Substitutions in an antibody Fv designed against a RING-type E3 ubiquitin transferase

Target, RING-type E3 ubiquitin transferase: MHLSAQANEASSPSQDLSDLPMEEQLRRLQEERTCKVCMDKEVNMVFIPCGHLVVCKECAPSLRKCPICRGLVKGTVRTFLS

Starting Fv: VH: EVQLVESGGGLVQPGGSLRLSCAASGFTDGILAEHWVRQAPGKGLEWVASISIIGGRTYYADSVKGRFTISADTSKNTAYLQMNSLRAEDTAVYYCARITDILALVYWGQGTLVTVSS VL: DIQMTQSPSSLSASVGDRVTITCRASQSRILFLAWYQQKPGKAPKLLIYSADNLQSGVPSRFSGSRSGTDFTLTISSLQPEDFATYYCQQTYSFPVTFGQGTKVEIK

Here is the predicted structure of the unmutated complex.
């Protein structure tokens, strides 16, 4: 799969993922799935009502507000990929 | 009255070791990670190392991997940076800082100077 | 690694001027971008988090914005206490990276 390429990082908003070495492609995909609080576990908790998926189960209780939109977290729903 | 206080800086010869401490006080909750950030004289800020409070996972800048070790003792509210095999380019003011739930470094210490010189 | 390219490296301005500083990220979807102010001999101070949220206690003349991979810090009317060096920082992924800094000087 090839995304539309953009110019290099010095003059463009982003670099096309498909233009990177395979190891870097894998690393960036894993980063998107990594909890942004502990930076260790996979994300699996959706914040209610905002719908953002940014944290793992262990880290969700540490947040009163969503780090993406700053909306009050009224609940969480666990997601499952499979 | 939240405080972070670094200590342990000083003058050391190349190849030597130092251990920095970051003592925290006045915190109640909301801290997600501890970071070390350094600044060489007249230069910009450089991230050095981090430790996640949940899970204890550590991360290092490439320039210090294998030489520096970050750790934390939560019972003492203190983080540490063990610096081994020091080089002249490690000379800097070292700050400890803490990330909160806004995912930014909200709390900073005043810094401790490390000078690596023959 | 995510590089943060900050511009300009320095600028001269007068009290009352509108000042803009730009930080460009080397990849898209950087969600956590902060701006810090640092005065000589002092630790950095957080101004803006998550690109456009003003930290508690920071004057409203500071604001942040984002367009794609470009992040901007704006001081709407420069005050004498705003002469300092400013840094952007991403905390989206490791390694954590800062921009090179922008020194704002008195004209």
């Amino acid at each position: 799969m090839h995304l539309s390429a953009q110019a290099n990082e010095a003059s463009s908003p982003s670099q096309d993922l498909s233009d990177l070495p395979m190891e870097e492609q894998l690393r960036r995909l894993q980063e998107e799935r990594t909890c942004k609080v502990c930076m260790d576990k996979e994300v699996n908790m959706v914040f209610i009502p905002c719908g953002h998926l940014v944290v793992c189960k262990e880290c969700a209780p540490s947040l009163r507000k969503c780090p993406i939109c700053r909306g009050l977290v009224k609940g969480t729903v666990r997601t499952f990929l499979s | 009255e939240v405080q972070l206080v670094e200590s342990g800086g000083g003058l050391v010869q190349p190849g030597g070791s130092l251990r920095l401490s970051c003592a925290a006080s006045g915190f109640t909750d909301g801290i997600l990670a501890e970071h070390w950030v350094r600044q060489a004289p007249g230069k910009g800020l450089e991230w050095v190392a981090s430790i996640s409070i949940i899970g204890g996972r550590t991360y290092y800048a490439d320039s210090v991997k294998g030489r520096f070790t970050i750790s934390a003792d939560t019972s003492k509210n203190t983080a540490y940076l063990q610096m081994n095999s020091l080089r002249a380019e490690d000379t800097a003011v070292y700050y400890c800082a803490r990330i909160t739930d806004i995912l930014a470094l909200v709390y900073w210490g005043q810094g401790t100077l490390v000078t690596v010189s023959s | 690694d995510i590089q943060m390219t900050q511009s300009p490296s320095s600028l001269s301005a007068s009290v009352g001027d509108r000042v803009t500083i730009t930080c460009r990220a080397s990849q898209s979807r950087i969600l956590f971008l902060a701006w810090y102010q640092q005065k000589p001999g002092k630790a950095p101070k957080l101004l803006i988090y998550s690109a456009d949220n003003l930290q508690s206690g920071v004057p409203s003349r500071f604001s942040g914005s984002r367009s794609g991979t470009d992040f901007t810090l704006t001081i709407s009317s420069l005050q004498p206490e705003d002469f300092a060096t400013y840094y952007c920082q991403q905390t989206y992924s490791f390694p954590v990276t800062f921009g090179q800094g922008t020194k704002v000087e008195i004209k």

All structures and outcomes are computational predictions, untested by experiment. Binder residues carry H: (heavy chain) or L: (light chain), and unprefixed residues belong to the target. Numbering is sequential along each chain and follows no antibody scheme.

The starting site centres on two target loops and a helix. In the first loop, H:L32 covers V37, L:F94 covers M39, and H:R57 forms a salt bridge with D40, while L:Y92 and H:Y59 hydrogen-bond to K36 and the M39 backbone, respectively. In the second, H:L103 meets P67, and H:D101 and L:Y49 meet R70. L:F32 spans both loops. Along the helix, L:Q27, L:S93 and L:R29 contact R28, E31 and E32. Each mutant is made from, and compared with, the best design so far, called the parent.

(1) L:L31Q is predicted to be equivalent to the parent. Leucine at this CDR-L1 position only grazes I68. Glutamine makes fuller contact, but a polar amide may gain little against a hydrocarbon side chain. The substitution is not kept.

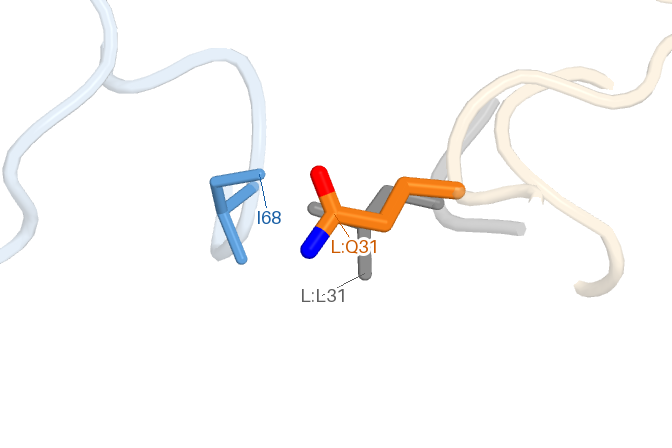
L:L31Q beside I68, with the old side chain gray, the new one orange and the target blue. These views use one predicted model apiece and draw its polar contacts as dashes; some don't hold up in repeat predictions, and the text doesn't count them.

(2) With H:R57N, H:Y59V, H:L103Y and L:Y49E, the binder is predicted to grip the target less well. No reliable pose emerges, so the new contacts are unknown. The substitutions remove the charge paired with D40, the hydroxyl available to the M39 backbone and the ring against R70, and they add bulk at P67. The parent stays.

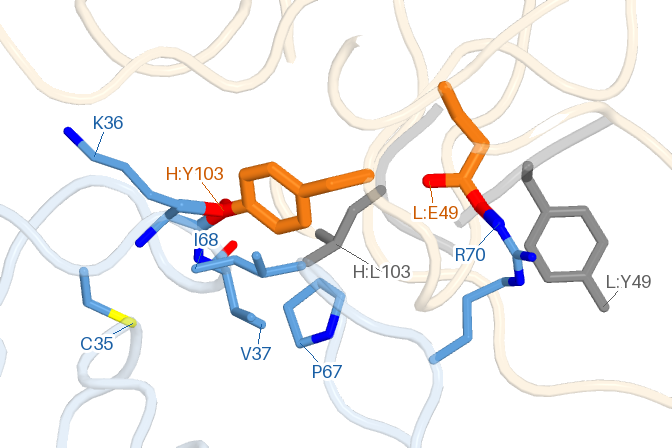
H:L103Y and L:Y49E with target K36, V37, P67, I68 and R70.

(3) L:R29S with L:Y92F amounts to a predicted setback and is dropped. The binding mode becomes uncertain. Serine cannot reproduce the salt bridge to E32, whereas phenylalanine retains the ring and backbone that meet K36. The lost charge is therefore the likelier cause, though it is not isolated.

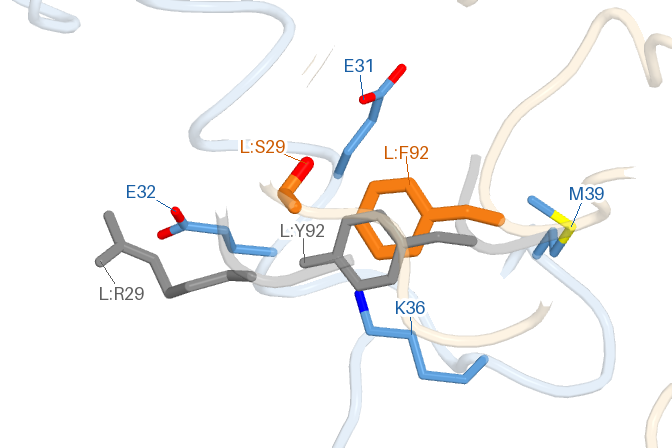
L:Y92F and L:R29S with target E31, E32, K36 and M39.

(4) If the binder acquires H:S52G, L:R29Y, L:F32L and L:F94P, the complex is expected to be less stable. The mutant cannot be placed with confidence. It gives up the charge facing E32, the ring over K36, P67 and I68, and the ring on M39. Glycine and proline may also alter loop shape. None is retained.

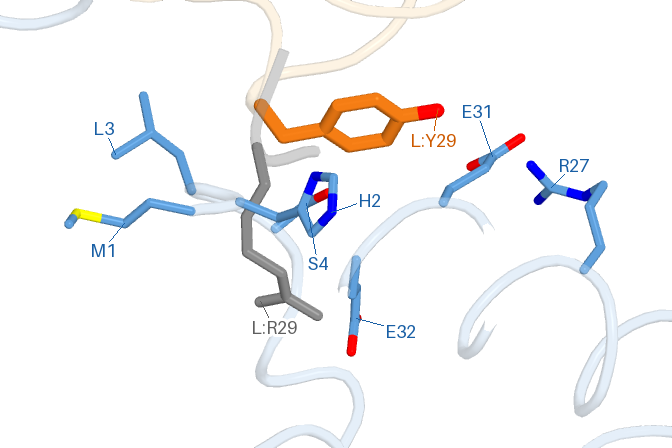
L:R29Y with target R27, E31, E32 and the N-terminal residues.

(5) The mutant carrying H:S52R, H:D101H, L:S28G and L:L31G looks like a step backward in the model, and its pose is unresolved. Of the replaced residues, only H:D101 has a firm contact, a hydrogen bond from its backbone to R70. Two glycines may loosen CDR-L1, and a more positive binder may suit the basic second loop poorly. The parent stands.

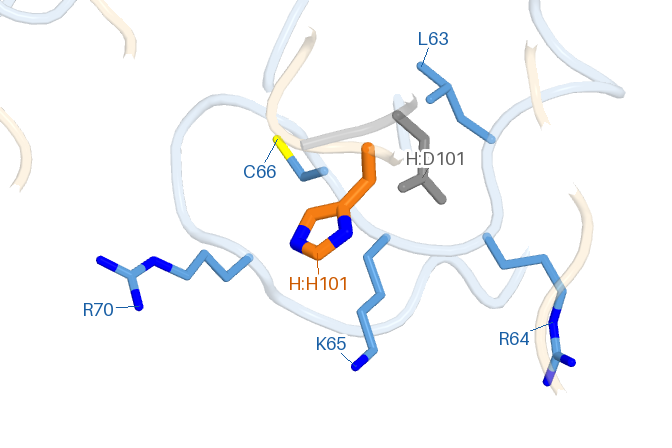
H:D101H with target L63, R64, K65, C66 and R70.

(6) Relative to the parent, H:I54M with L:F32Y is computed to be worse. The original residues rest on C59 and on K36, P67 and I68, respectively. A more flexible chain or an added hydroxyl may fit these surfaces less well, but no dependable pose shows which. Both are discarded.

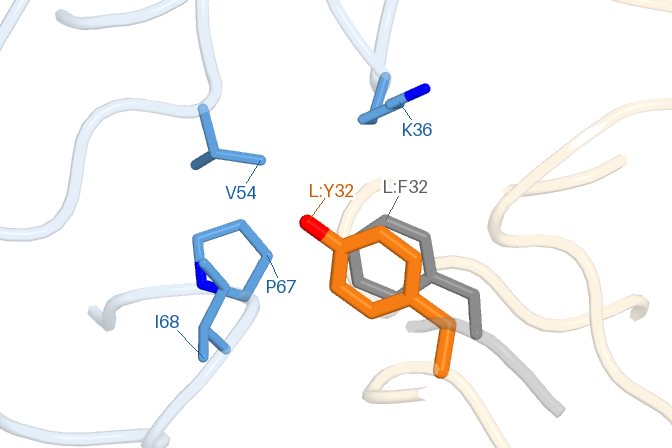
L:F32Y with target K36, V54, P67 and I68.

(7) With H:L32F and L:L31E, the predicted grip is about the same. The larger CDR-H1 side chain extends from V37 to S62 and L63, and the glutamate lies against I68. However, the pose shifts and H:I54 leaves C59, so gains and losses may cancel. The parent is unchanged.

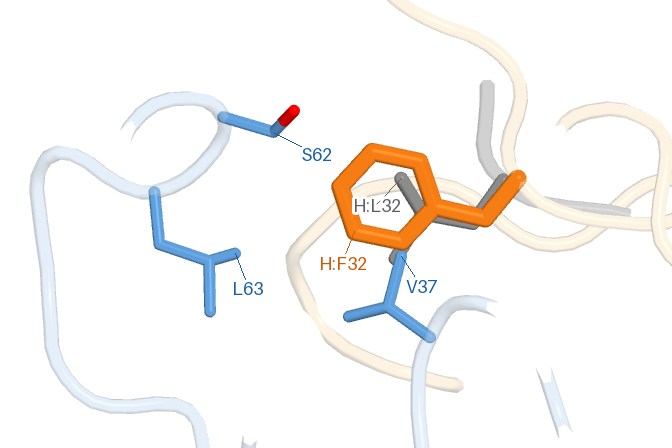
H:L32F with target V37, S62 and L63.

(8) The prediction for H:L32A, H:Y59D, L:S50G and L:Y92W is a setback, with no well-defined complex. Alanine offers V37 less surface, aspartate is probably too short to reach the M39 backbone, and tryptophan adds bulk at K36. L:S50 has only a marginal contact with P67 to lose. The set is dropped.

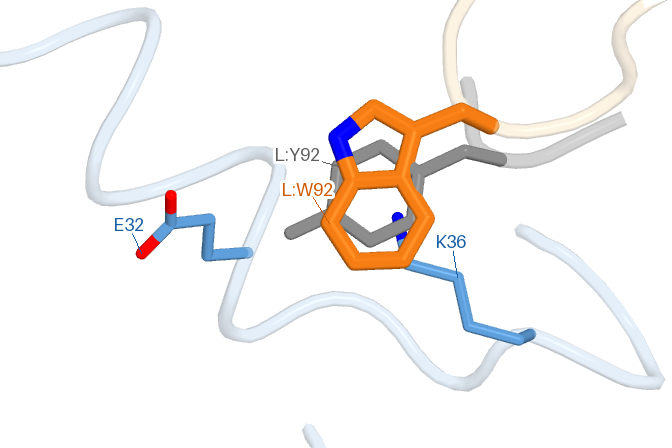
L:Y92W with target E32 and K36.

(9) Once the binder acquires L:N53F, the complex is expected to be more stable. Asparagine in CDR-L2 scarcely reaches R70, whereas phenylalanine lies against it. An aromatic face suits the flat, charged end and aliphatic stem of arginine, which plausibly explains the gain from this single substitution. The mutant becomes the parent.

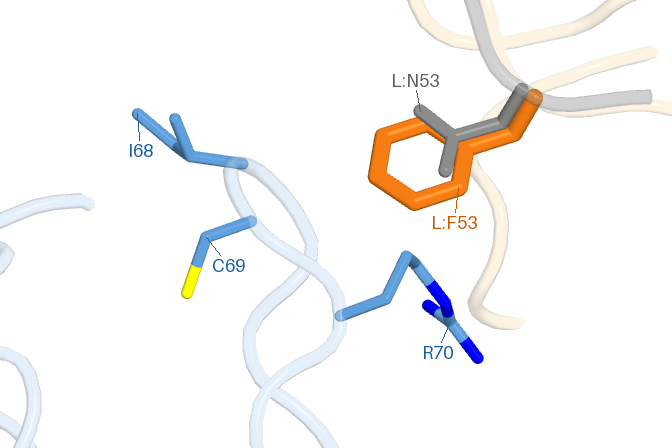
L:N53F with target I68, C69 and R70.

(10) The mutant with H:L32V, H:L103E, L:R29H and L:S93L appears, as modelled, to be a step backward and is not kept. Its placement is uncertain. It puts a charge where leucine covers K36 and P67, shortens the side chain on V37, and removes the groups that pair with E32 and hydrogen-bond to E31. Any of these could contribute.

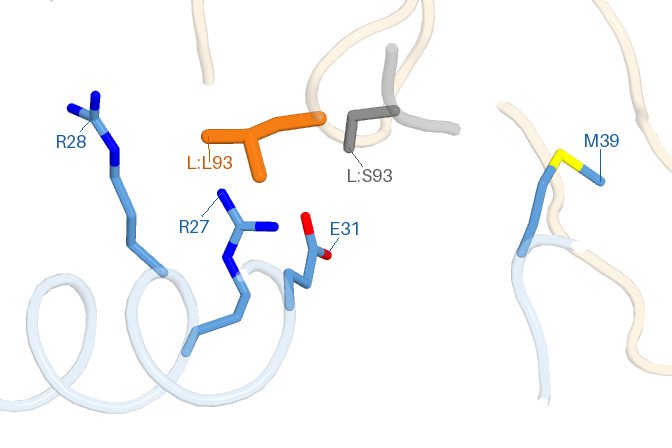
L:S93L with target R27, R28, E31 and M39.

(11) The binder with H:S52V and L:V96F is predicted to be far stronger than the parent. In CDR-H2, valine turns a glancing contact with C38 into close packing. In CDR-L3, phenylalanine reaches M39 from a position that had no steady contact. Both appear to fill space against the first loop with hydrophobic surface, although their shares cannot be separated. Both are carried forward.

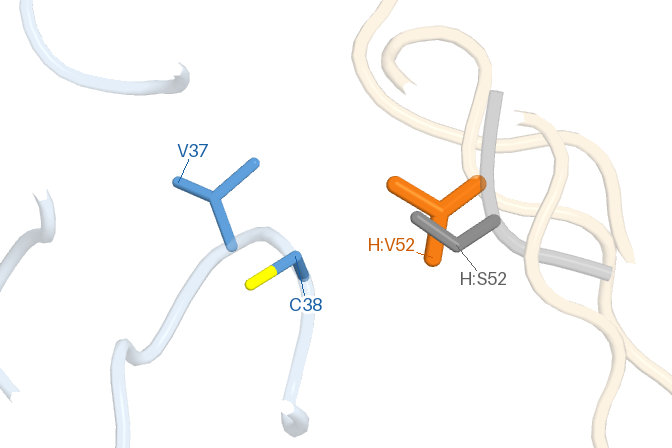
H:S52V with target V37 and C38.

(12) Against the new parent, H:D29E is computed to be equivalent. Neither acid at this CDR-H1 position makes a lasting target contact, so the extra methylene presumably has nothing to act on. Aspartate is retained.

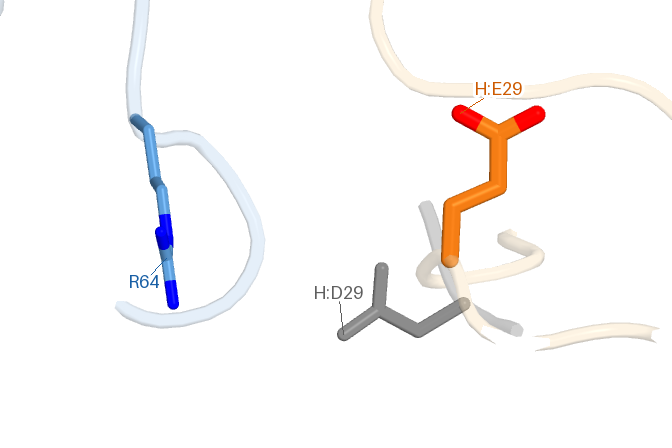
H:D29E with target R64.

(13) With L:Q27D, L:F32E, L:Y49E and L:Y92W, the binder is predicted to hold the target far less well, and no trustworthy pose remains. Acids replace the ring spanning K36, P67 and I68 and the framework ring on R70. Aspartate may also repel E31, to which L:Q27 hydrogen-bonds. Opposite charge near basic residues does not seem to make up for lost packing here. The parent stays.

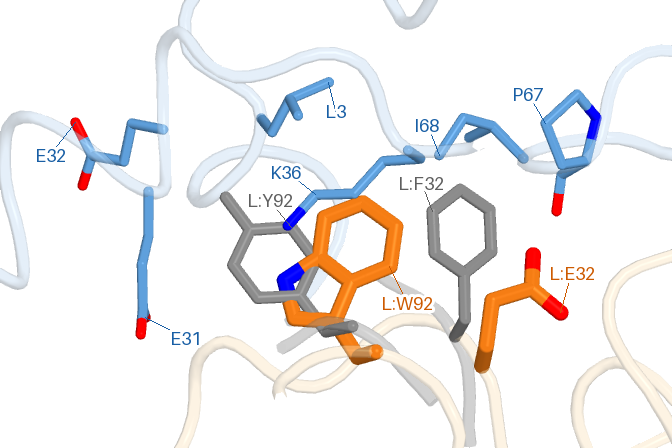
L:Y92W and L:F32E with target E31, E32, K36, P67 and I68.

(14) Together, H:L32I, H:Y59L, H:D101E and H:L103I are a predicted setback. H:I32 keeps V37 but loses L63, while H:I103 still meets P67. H:L59 touches M39 but cannot make tyrosine's hydrogen bonds to the C38 and M39 backbone. H:E101 trades the R70 contacts, including a salt bridge, for hydrogen bonds to the R64 and K65 backbone. Elsewhere, H:R57 gains contacts with M39 as L:F94 leaves it. The losses apparently dominate, and the set is discarded.

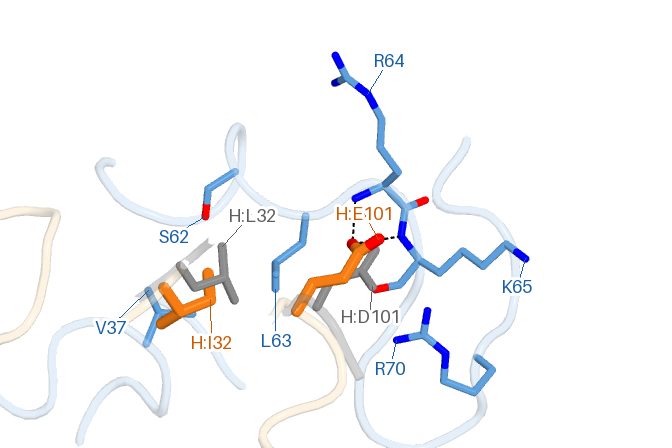
H:D101E and H:L32I with target V37, L63, R64, K65 and R70.

(15) Given H:D101E, L:L31Y, L:F32L and L:S93A, the complex is expected to be more stable. H:E101 again leaves R70, but now lies along R64 and forms a salt bridge with it as well as a hydrogen bond to its backbone. L:Y31 covers P67 in addition to I68, while the smaller L:L32 keeps only K36, which H:L103 also reaches. L:A93 stays against E31 without serine's hydrogen bond. H:D101E and L:F32L each occur in an earlier, poorer mutant, so context probably matters. Here, tyrosine seems to take over the surface that phenylalanine vacates. All four enter the parent.

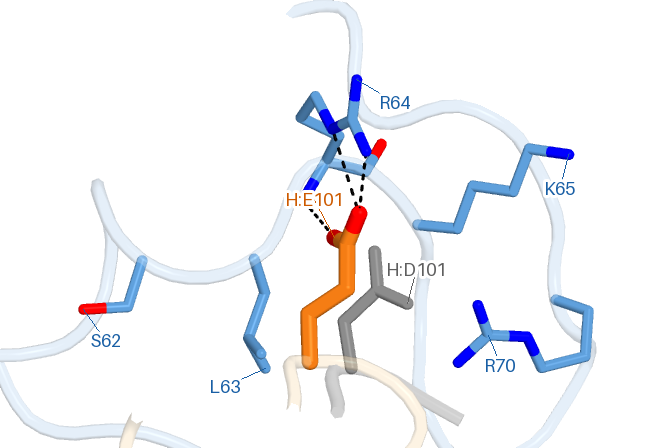
H:D101E with target S62, L63, R64, K65 and R70.

(16) The H:E101V and L:R29M mutant looks like a large step backward in the prediction. Valine touches L63 but abandons every R64 contact, and methionine finds no steady partner in place of E32. The loss of two salt bridges is the likely cause, though neither is tested alone. Both charged residues are retained.

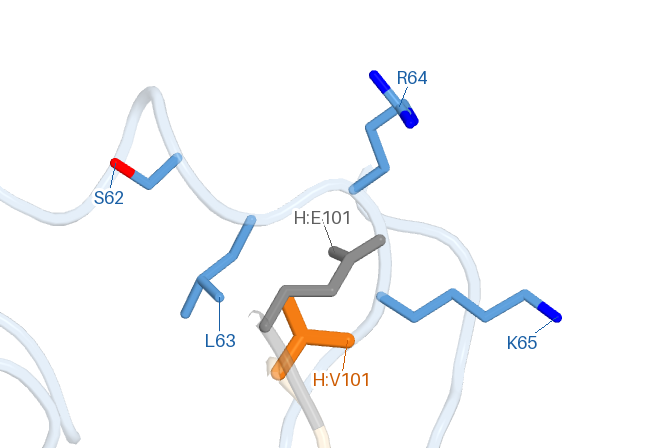
H:E101V with target S62, L63, R64 and K65.

(17) The binder with H:R57M, L:R29H, L:Y31S and L:Y92N is predicted to be weaker than the parent. H:M57 and L:H29 still touch D40 and E32 but form no salt bridges. L:S31 loses P67 and only brushes I68, and L:N92 keeps its backbone hydrogen bond to K36 without the packing. H:E101 also loses its packing on R64, and L:Q27 a hydrogen bond to R27. Proximity alone seems a poor substitute for charge and ring surface, and the parent stands.

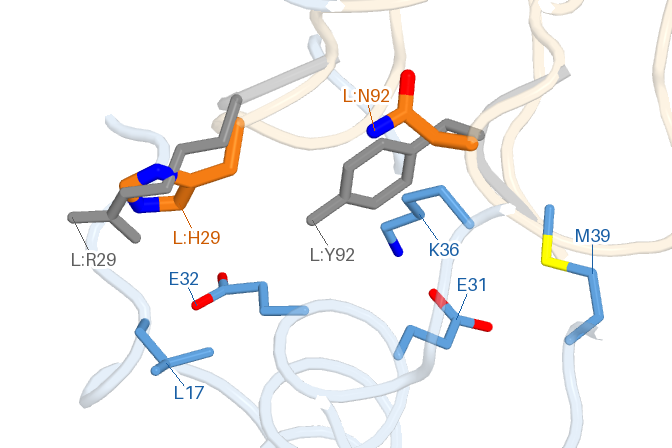
L:Y92N and L:R29H with target E31, E32, K36 and M39.

(18) Compared with the parent, the combination of H:I99V, L:Y31L, L:F53N and L:F96H is computed to be worse. Neither H:I99 nor its replacement contacts the target steadily. L:L31 loses P67, although L:L32 picks it up, while L:N53 and L:H96 hardly reach R70 and M39. Thinner aromatic packing probably accounts for the decline, consistent with mutant 9. The set is dropped.

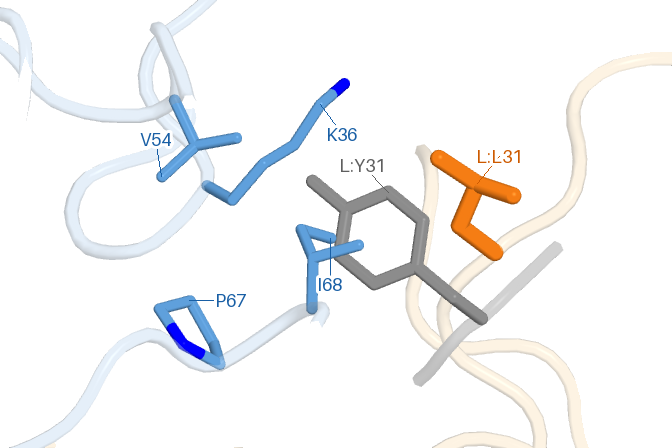
L:Y31L with target K36, V54, P67 and I68.

The best design overall is mutant 15, which carries H:S52V, H:D101E, L:L31Y, L:F32L, L:N53F, L:S93A and L:V96F. It is predicted to bind far better than the starting Fv, and its interface is modelled with confidence.

Final Fv: VH: EVQLVESGGGLVQPGGSLRLSCAASGFTDGILAEHWVRQAPGKGLEWVASIVIIGGRTYYADSVKGRFTISADTSKNTAYLQMNSLRAEDTAVYYCARITEILALVYWGQGTLVTVSS VL: DIQMTQSPSSLSASVGDRVTITCRASQSRIYLLAWYQQKPGKAPKLLIYSADFLQSGVPSRFSGSRSGTDFTLTISSLQPEDFATYYCQQTYAFPFTFGQGTKVEIK

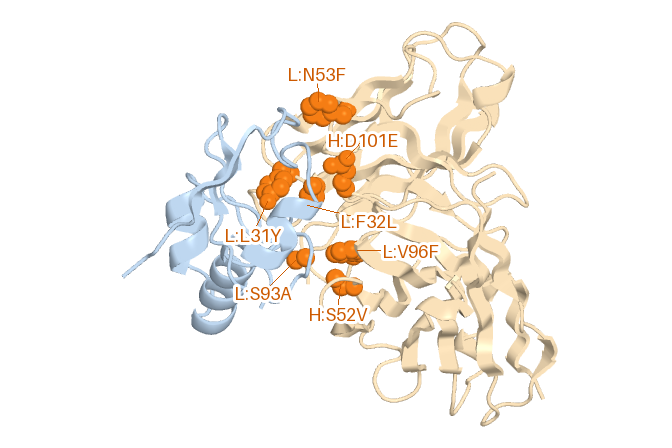
The final complex, with the target pale blue, the binder pale orange and side chains that differ from the start as orange spheres.

The predictions favor hydrophobic and aromatic cover over both target loops. On the first, this means a compact nonpolar residue at H:V52 against C38, rings at L:F94 and L:F96 around M39, and tyrosines at H:Y59 and L:Y92 that combine packing with hydrogen bonds. On the second, it means L:Y31 over P67 and I68, a nonpolar H:L103 on P67, and the rings of L:Y49 and L:F53 against R70. Around this core, the predictions favor long, charged side chains that pair L:R29 with E32, H:R57 with D40 and H:E101 with R64.

They disfavor neutralizing those salt bridges, putting acids in place of packing residues, and removing a ring whose surface no neighbor takes over. Only L:N53F is shown to help on its own, so the other preferences are inferred from combined substitutions and their modelled contacts.